# Fitting an antibody to Uclacyanin-3

A leucine in a surface loop of Uclacyanin-3 meets both chains of our starting antibody Fv, offering a greasy side chain to pack against and a backbone to hydrogen-bond with. The target is the phytocyanin domain of this *Arabidopsis thaliana* protein.

Target sequence: ATFKVGDISGWTSNLDYTVWLTGKTFRVGDTLEFVYGLSHSVSVVDKAGYDNCDSSGATQNFADGDTKIDLTTVGTMHFLCPTFGHCKNGMKLAVPVLA

Starting design: VH: EVQLVESGGGLVQPGGSLRLSCAASGFTFSNAFMNWVRQAPGKGLEWVGEIRSKDNNYTTHYAESVKGRFTISRDDSKNSLYLQMNSLKTEDTAVYYCAREVDYYYDDDDDYGGLDPWGQGTTVTVSS VL: DIVMTQTPLSLSVTPGQPASISCKSSQSEFDYVLAKNLNWVLQKPGQSPQRLIYELSNRASGVPDRFSGSGSGTDFTLKISRVEAEDVGVYYCMQMFKKITFGQGTKLEIK

Folding the sequences together gives this model.
Amino acid sequence: ATFKVGDISGWTSNLDYTVWLTGKTFRVGDTLEFVYGLSHSVSVVDKAGYDNCDSSGATQNFADGDTKIDLTTVGTMHFLCPTFGHCKNGMKLAVPVLA
Amino acid sequence: EVQLVESGGGLVQPGGSLRLSCAASGFTFSNAFMNWVRQAPGKGLEWVGEIRSKDNNYTTHYAESVKGRFTISRDDSKNSLYLQMNSLKTEDTAVYYCAREVDYYYDDDDDYGGLDPWGQGTTVTVSS
Amino acid sequence: DIVMTQTPLSLSVTPGQPASISCKSSQSEFDYVLAKNLNWVLQKPGQSPQRLIYELSNRASGVPDRFSGSGSGTDFTLKISRVEAEDVGVYYCMQMFKKITFGQGTKLEIK
């Protein structure tokens, strides 16, 4: 399935993504879609980067405004917006992925 | 006081090159996304391009009309934004403005969105 | 690229009367995100552009409350409830969804 991160509000700095995650189950083969305005990006980070809002070790970076990321591996994937202040204000997402 | 001041405009022949500068003060330049916007004589506003912050890997985006000919760069140590214009055409004749993307974390009084401030502009004339 | 189409391109208004400017986007997908990144810019005669409305409906600092922005889907509107002489200038809608694009501009004049 394709999950639109933040539903109709998309990927933004003023939404609580822990609320968005509630009641959702993500499995290998699902896709996350991030839709966002020009001030945002999507960085794929490890847990340390996620916890510290640090994108310097990001494995992937996207800035195209409509980012689709396939969930290919069991485990938790971590995402954040690297724009100054956004991640610390809650613009980050930890997605547990099941088989 | 938040300020942007463009410079480097002038008269240049078609096929020539010109480098514009934008000096920033009054805000943390290194955190800001910066834009160039132009206005041809008697015409509307046209976006030229954007450069993002270091945290966003200095990613650049360009309007199709300038892609491959113009390069946006920045020097955060000098609070300066640049526009290198190559292979200039007569249709590049315009006033060129620099403008800052507004984000919540740059200004206590503003929410995020839009472009503010704009500089006074610098005029580029491409003519034989 | 997203095209923003403004109507009218020119508007002549008696002081104290309302004015309305329309802006329509060619982007039909992701309209909620587009609306949250829809802005209005004012350029007064002989001046640099200035931020007027951001995020669809929020007034920039110092902008009088007679200015309001609204819209949904691909259709956006800037309204001035009572036009004053100081409101003369060119009004641009501007989207900041993927790239930045401006409408053609609407010149507001006093008659």

Every structure and outcome here is a prediction, with no binding experiment behind it. Antibody residues are marked HC (heavy chain) or LC (light chain) and numbered sequentially along each chain; unmarked residues are the target's. Each mutant is made from, and compared with, the working design, the best so far.

## Mutant 1

In HC Tyr104→Pro + HC Asp110→Gly + LC Phe30→His, only the phenylalanine starts with steady contacts, against Lys4, Glu33, Val35 and Asp66. This mutant is predicted to perform better than the start and becomes the working design.

LC His30 keeps Val35 and hydrogen-bonds to Asp66. A polar ring may suit this charged patch, though the HC substitutions could also help by reshaping their loop.

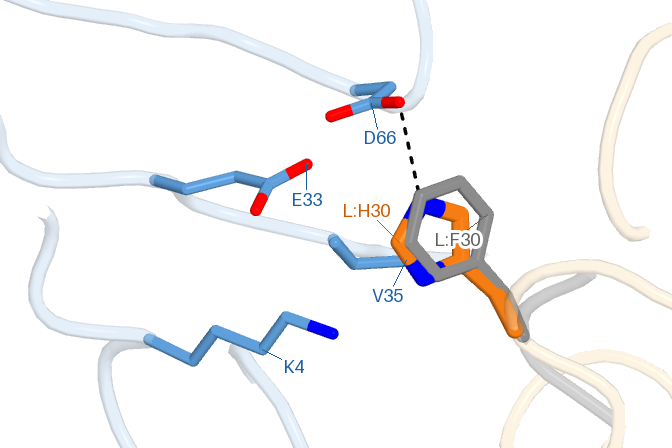
LC Phe30→His, with the old side chain gray, the new one orange, and target Lys4, Glu33, Val35 and Asp66 blue. Each close-up shows one of several predicted models, with close polar atoms joined by dashes; the description keeps to bonds found in a majority of the models.

## Mutant 2

Next comes HC Arg52→Lys + HC Glu101→Ala + HC Tyr105→Phe + LC Lys99→Gly. The arginine hydrogen-bonds to Ser41 and the backbones of Leu38 and His40. The tyrosine covers Phe84, Gly85, His86 and Asn89, while the other two graze Leu38. The computed result is a gain in binding, and all four carry forward.

HC Lys52 keeps the Leu38 bond, HC Phe105 covers much the same patch, and HC His61 reaches Ala63. Removing charges beside hydrophobic Leu38 may help, but no substitution is isolated.

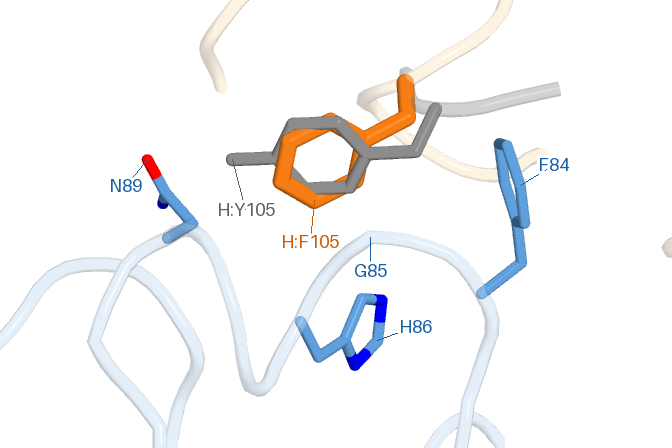
HC Tyr105→Phe beside target Phe84, Gly85, His86 and Asn89.

## Mutant 3

HC Phe33→Thr + HC Lys52→Ile + HC Tyr112→Leu + LC Gly99→Glu replaces, respectively, a ring against Ser39 and Thr83, hydrogen-bond partners of Leu38 and His40, and a glycine brushing Leu38. The set makes predicted binding far weaker and is dropped.

HC Thr33 and HC Ile52 have no steady contacts, and HC Leu112 only skims the surface. The combined loss of packing and hydrogen bonds is the likely cause.

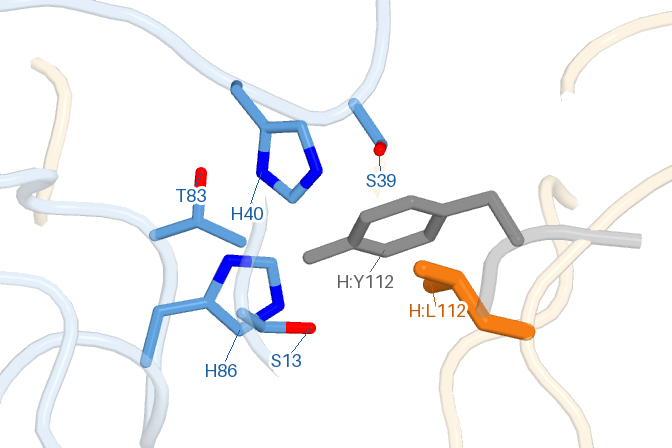
HC Tyr112→Leu near target Ser13, Ser39 and His40.

## Mutant 4

HC Asn56→Trp + HC Tyr112→Gln + LC His30→Ala changes residues that hydrogen-bond to Ser41 and Thr83, to His40, and to Asp66, respectively. In the model, it performs far worse than the working design and is discarded.

Its placement on the target is too uncertain to read contacts from. Tryptophan may be too bulky for the asparagine's polar niche, but that is a guess.

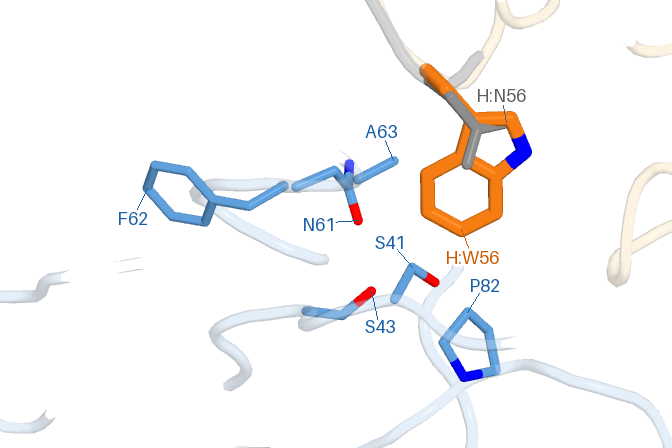
HC Asn56→Trp near target Ser41, Asn61 and Pro82, with the old binder laid onto the new pose.

## Mutant 5

In HC Tyr106→Gln + HC Tyr112→Ser, the first tyrosine has no lasting contact and the second hydrogen-bonds to His40. The predicted result is a slight gain, so both substitutions join the working design.

Neither new residue holds the target, while LC His30 gains a bond to Lys4. The His40 bond appears dispensable, though the local contacts do not explain the improvement.

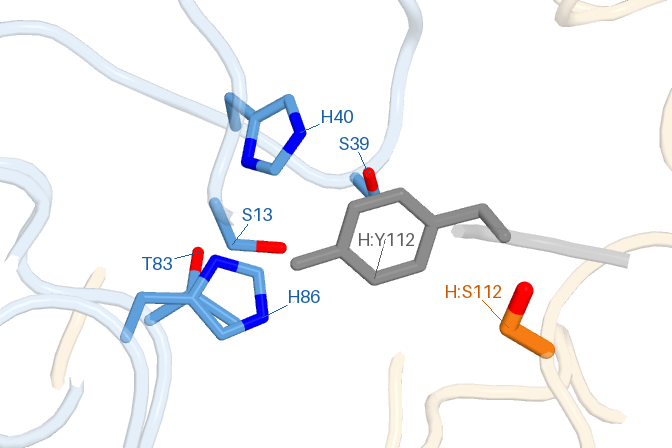
HC Tyr112→Ser near target Ser13, Ser39 and His40.

## Mutant 6

HC Phe105→Leu + LC Val33→Ile + LC Asn37→Gln alters the ring on Phe84, Gly85, His86 and Asn89, a valine on Val35 and Tyr36, and an asparagine grazing Gly37. It leaves predicted binding about the same and is not kept.

The leucine gives up Phe84, the isoleucine trades Tyr36 for Ser9, and the glutamine settles against Gly37. LC His30 loses its hydrogen bonds, so gains and losses may cancel.

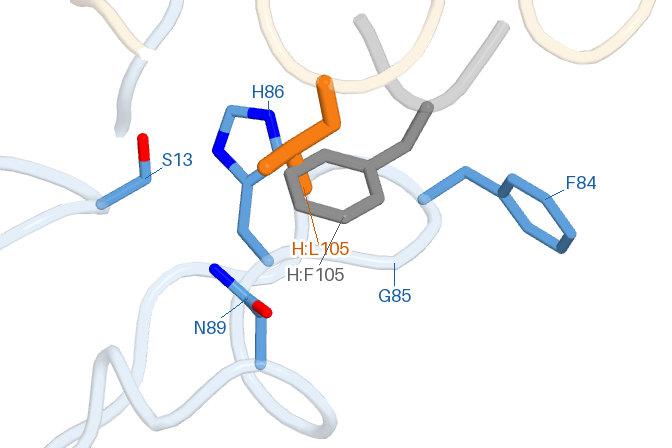
HC Phe105→Leu beside target Phe84, Gly85, His86 and Asn89.

## Mutant 7

In LC Phe97→Tyr + LC Lys98→Tyr, the phenylalanine starts against Val35 and Tyr36, and the lysine against Gly65. The pair is predicted to perform worse than the working design, which stands.

LC Tyr97 adds a bond to the Gly65 backbone and LC Tyr98 rests on Asp64. Contacts with Ala63, Phe84 and Lys4 disappear elsewhere, suggesting that the added bulk shifts the fit.

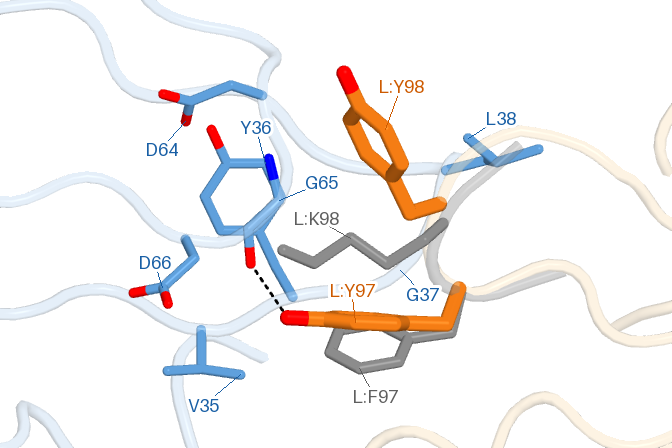
LC Phe97→Tyr + LC Lys98→Tyr near target Val35, Tyr36, Asp64 and Gly65.

## Mutant 8

HC Phe33→Leu + HC Asp108→Gly + LC Gly99→Lys changes the ring on Ser39 and Thr83, an aspartate with no steady partner, and the glycine beside Leu38. The computed result is a loss in binding, and nothing carries forward.

HC Leu33 reaches Ser39 but misses Thr83, and the other two gain no contacts. Leucine may lack the breadth to bridge those target residues.

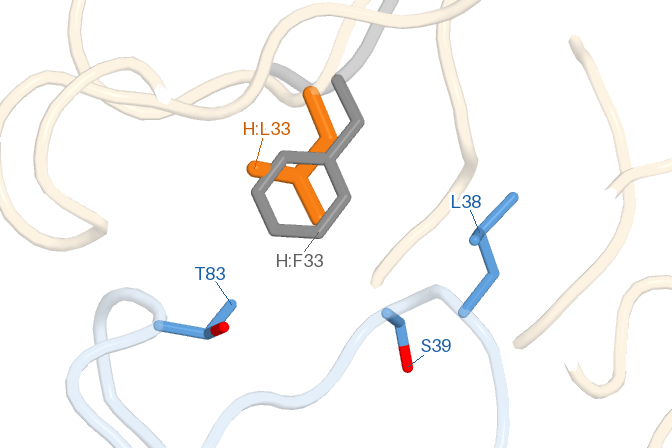
HC Phe33→Leu beside target Leu38, Ser39 and Thr83.

## Mutant 9

In HC Thr59→Ile + HC Asp103→Trp + LC Asn37→Gln + LC Met96→Ile, the aspartate starts hydrogen-bonded to His86, and the methionine's backbone to that of Leu38. The threonine brushes Ala63 and the asparagine Gly37. These substitutions make modelled binding weaker and are set aside.

HC Trp103 spreads over Ser39, Thr83 and His86 and bonds to the Phe84 backbone, while LC Ile96 keeps the Leu38 bond. However, HC Phe105 loses Phe84 and His86, perhaps crowded out by the tryptophan.

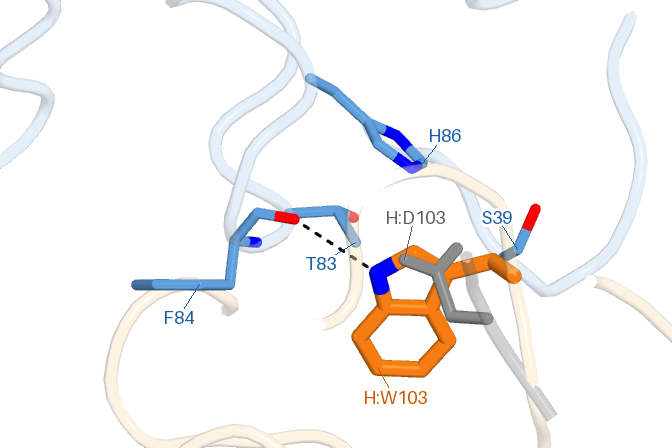
HC Asp103→Trp among target Ser39, Thr83, Phe84 and His86.

## Mutant 10

HC Phe105→Ala + LC Phe97→Met replaces the rings on the His86 loop and on Val35 and Tyr36. The mutant is predicted to perform on par with the working design, which stays.

HC Ala105 retains only His86, and LC Met97 makes glancing contact. New packing on Leu38, Ser39 and Ala63 elsewhere may compensate.

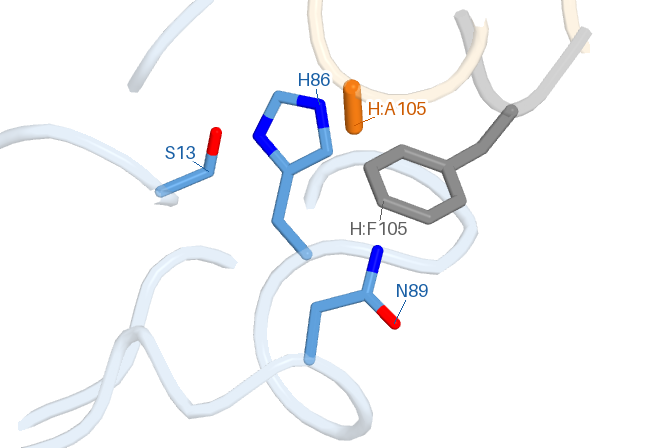
HC Phe105→Ala near target Ser13, His86 and Asn89, with the old binder laid onto the new pose.

## Mutant 11

HC Asn31→Trp + LC His30→Asn + LC Met96→Trp changes a neighbour of Phe84, the histidine bonded to Lys4 and Asp66, and Leu38's backbone partner. The predicted result is a large loss, and the mutant is dropped.

The tryptophans lie against Phe84 and Leu38 respectively, and LC Asn30 keeps Lys4 but not Asp66. HC Asp103 lets go of His86 entirely, so the large rings may be displacing the antibody.

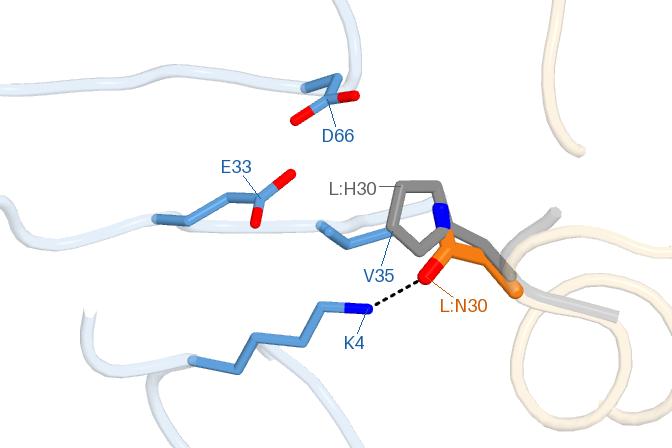
LC His30→Asn beside target Lys4, Glu33, Val35 and Asp66.

## Mutant 12

In HC Phe33→Leu + HC Asp109→Ser + HC Gly110→Pro, only the phenylalanine has steady partners, Ser39 and Thr83. The combination makes predicted binding weaker and is not kept.

HC Leu33 again misses Thr83. A repeated loss with different companions points toward the missing ring, without proving it responsible.

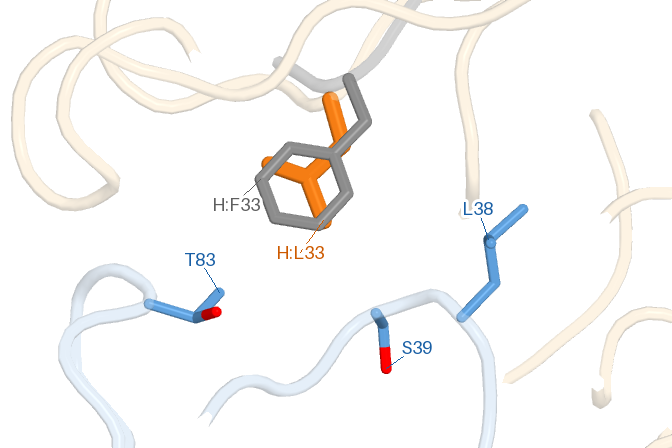
HC Phe33→Leu with target Leu38, Ser39 and Thr83.

## Mutant 13

HC Gln106→Thr + LC His30→Asn swaps a glutamine with no lasting contact and the histidine on Lys4, Val35 and Asp66. In the model, it performs about as well as the working design, which is retained.

LC Asn30 holds Lys4 and Val35. The Asp66 bond goes, but so does a close approach between the negative charges of LC Glu29 and Asp66, possibly an even trade. This makes the tryptophans the likelier problem in mutant 11.

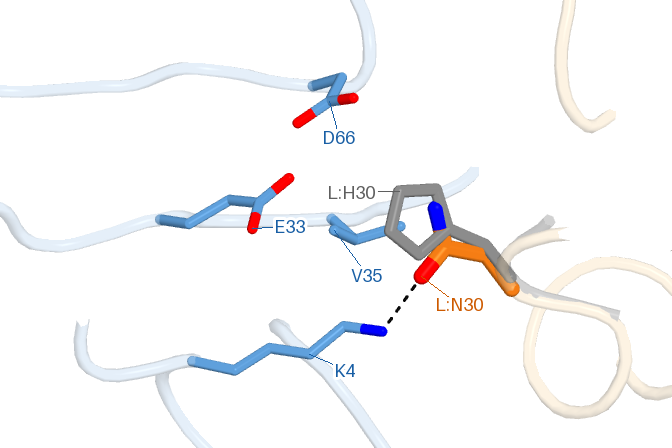
LC His30→Asn with target Lys4, Glu33, Val35 and Asp66.

## Mutant 14

HC Asn31→Asp + HC Phe105→Asp + LC Lys98→Arg alters residues resting on Phe84, the His86 loop and Gly65, respectively. The computed result is parity, so the working design is unchanged.

HC Asp31 stays on Phe84, HC Asp105 bonds to Ser13 and Asn14, and LC Arg98 bonds to the backbones of Tyr36 and Gly65. These may offset the lost ring packing and the bonds that LC His30 gives up.

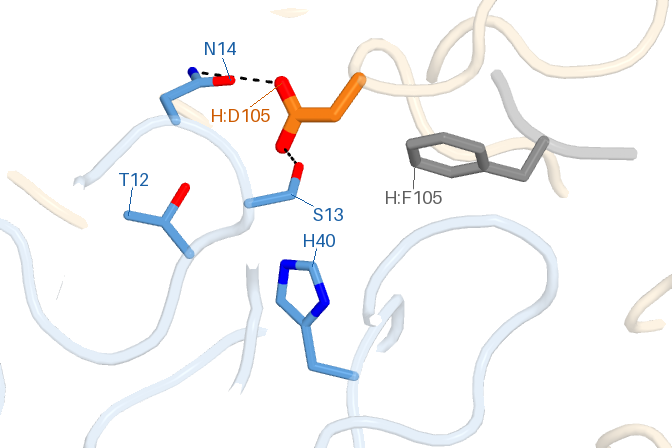
HC Phe105→Asp near target Ser13 and Asn14, with the old binder laid onto the new pose.

## Mutant 15

HC Lys52→Ala + HC Phe105→Asp + LC Val33→Ile changes the lysine bonded to Leu38, the ring on the His86 loop, and the valine on Val35 and Tyr36. It makes little difference to predicted binding and is not adopted.

HC Ala52 loses contact, but HC Glu50 and HC His61 close in on Leu38. HC Asp105 bonds to His40 and Asn89, and LC Ile33 touches Ser9 and Val35. New contacts seem to cover for old ones.

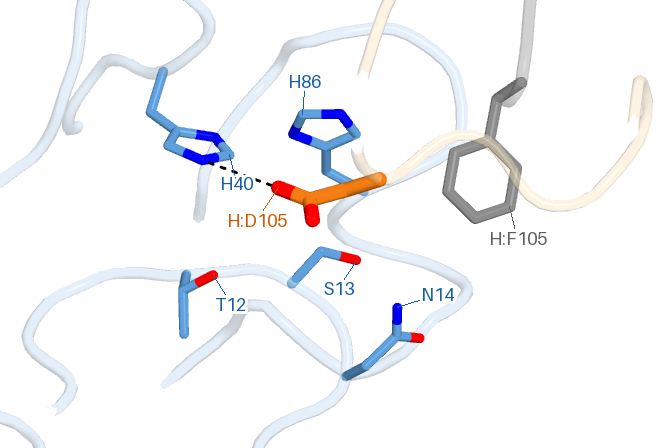
HC Phe105→Asp near target Ser13, His40 and His86, with the old binder laid onto the new pose.

## The resulting design

The best design overall is mutant 5, which also carries the substitutions of mutants 1 and 2. It is predicted to bind far better than the start, with a confidently modelled interface.

Final design: VH: EVQLVESGGGLVQPGGSLRLSCAASGFTFSNAFMNWVRQAPGKGLEWVGEIKSKDNNYTTHYAESVKGRFTISRDDSKNSLYLQMNSLKTEDTAVYYCARAVDPFQDDDGDSGGLDPWGQGTTVTVSS VL: DIVMTQTPLSLSVTPGQPASISCKSSQSEHDYVLAKNLNWVLQKPGQSPQRLIYELSNRASGVPDRFSGSGSGTDFTLKISRVEAEDVGVYYCMQMFKGITFGQGTKLEIK

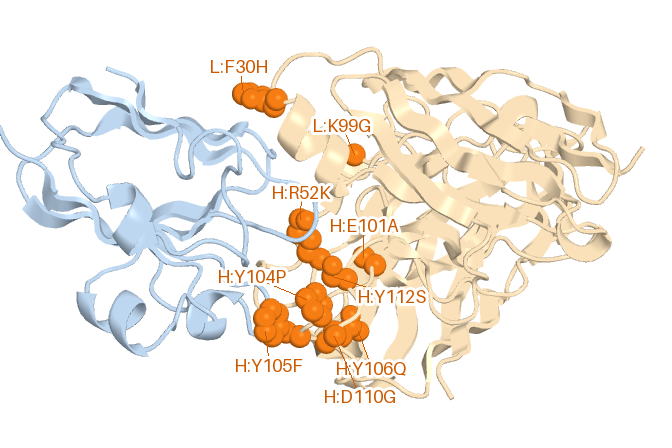
The final complex, with the target pale blue, the binder pale orange and the side chains that differ from the start as orange spheres.

## What this target wants

Substitutions always came in groups, so these preferences are inferences. The predictions favor a binder centred on Leu38, with LC Ile100 packed against it and the LC Met96 backbone bonded to it. Nearby, they favor an aromatic ring at HC 33 across Ser39 and Thr83, a small polar residue at HC 56 for Ser41 and Thr83, and aspartate at HC 103 for His86. The charged patch around Lys4 and Asp66 suits histidine or asparagine at LC 30.

There is more freedom at HC 105, where leucine, alanine and aspartate all appear in mutants predicted to match the working design. HC 52 and HC 112 can also be small in some combinations. The predictions favor avoiding a smaller residue at HC 33 and extra bulk at established contacts: every mutant that introduces tryptophan fares worse, even when the new ring finds contacts of its own.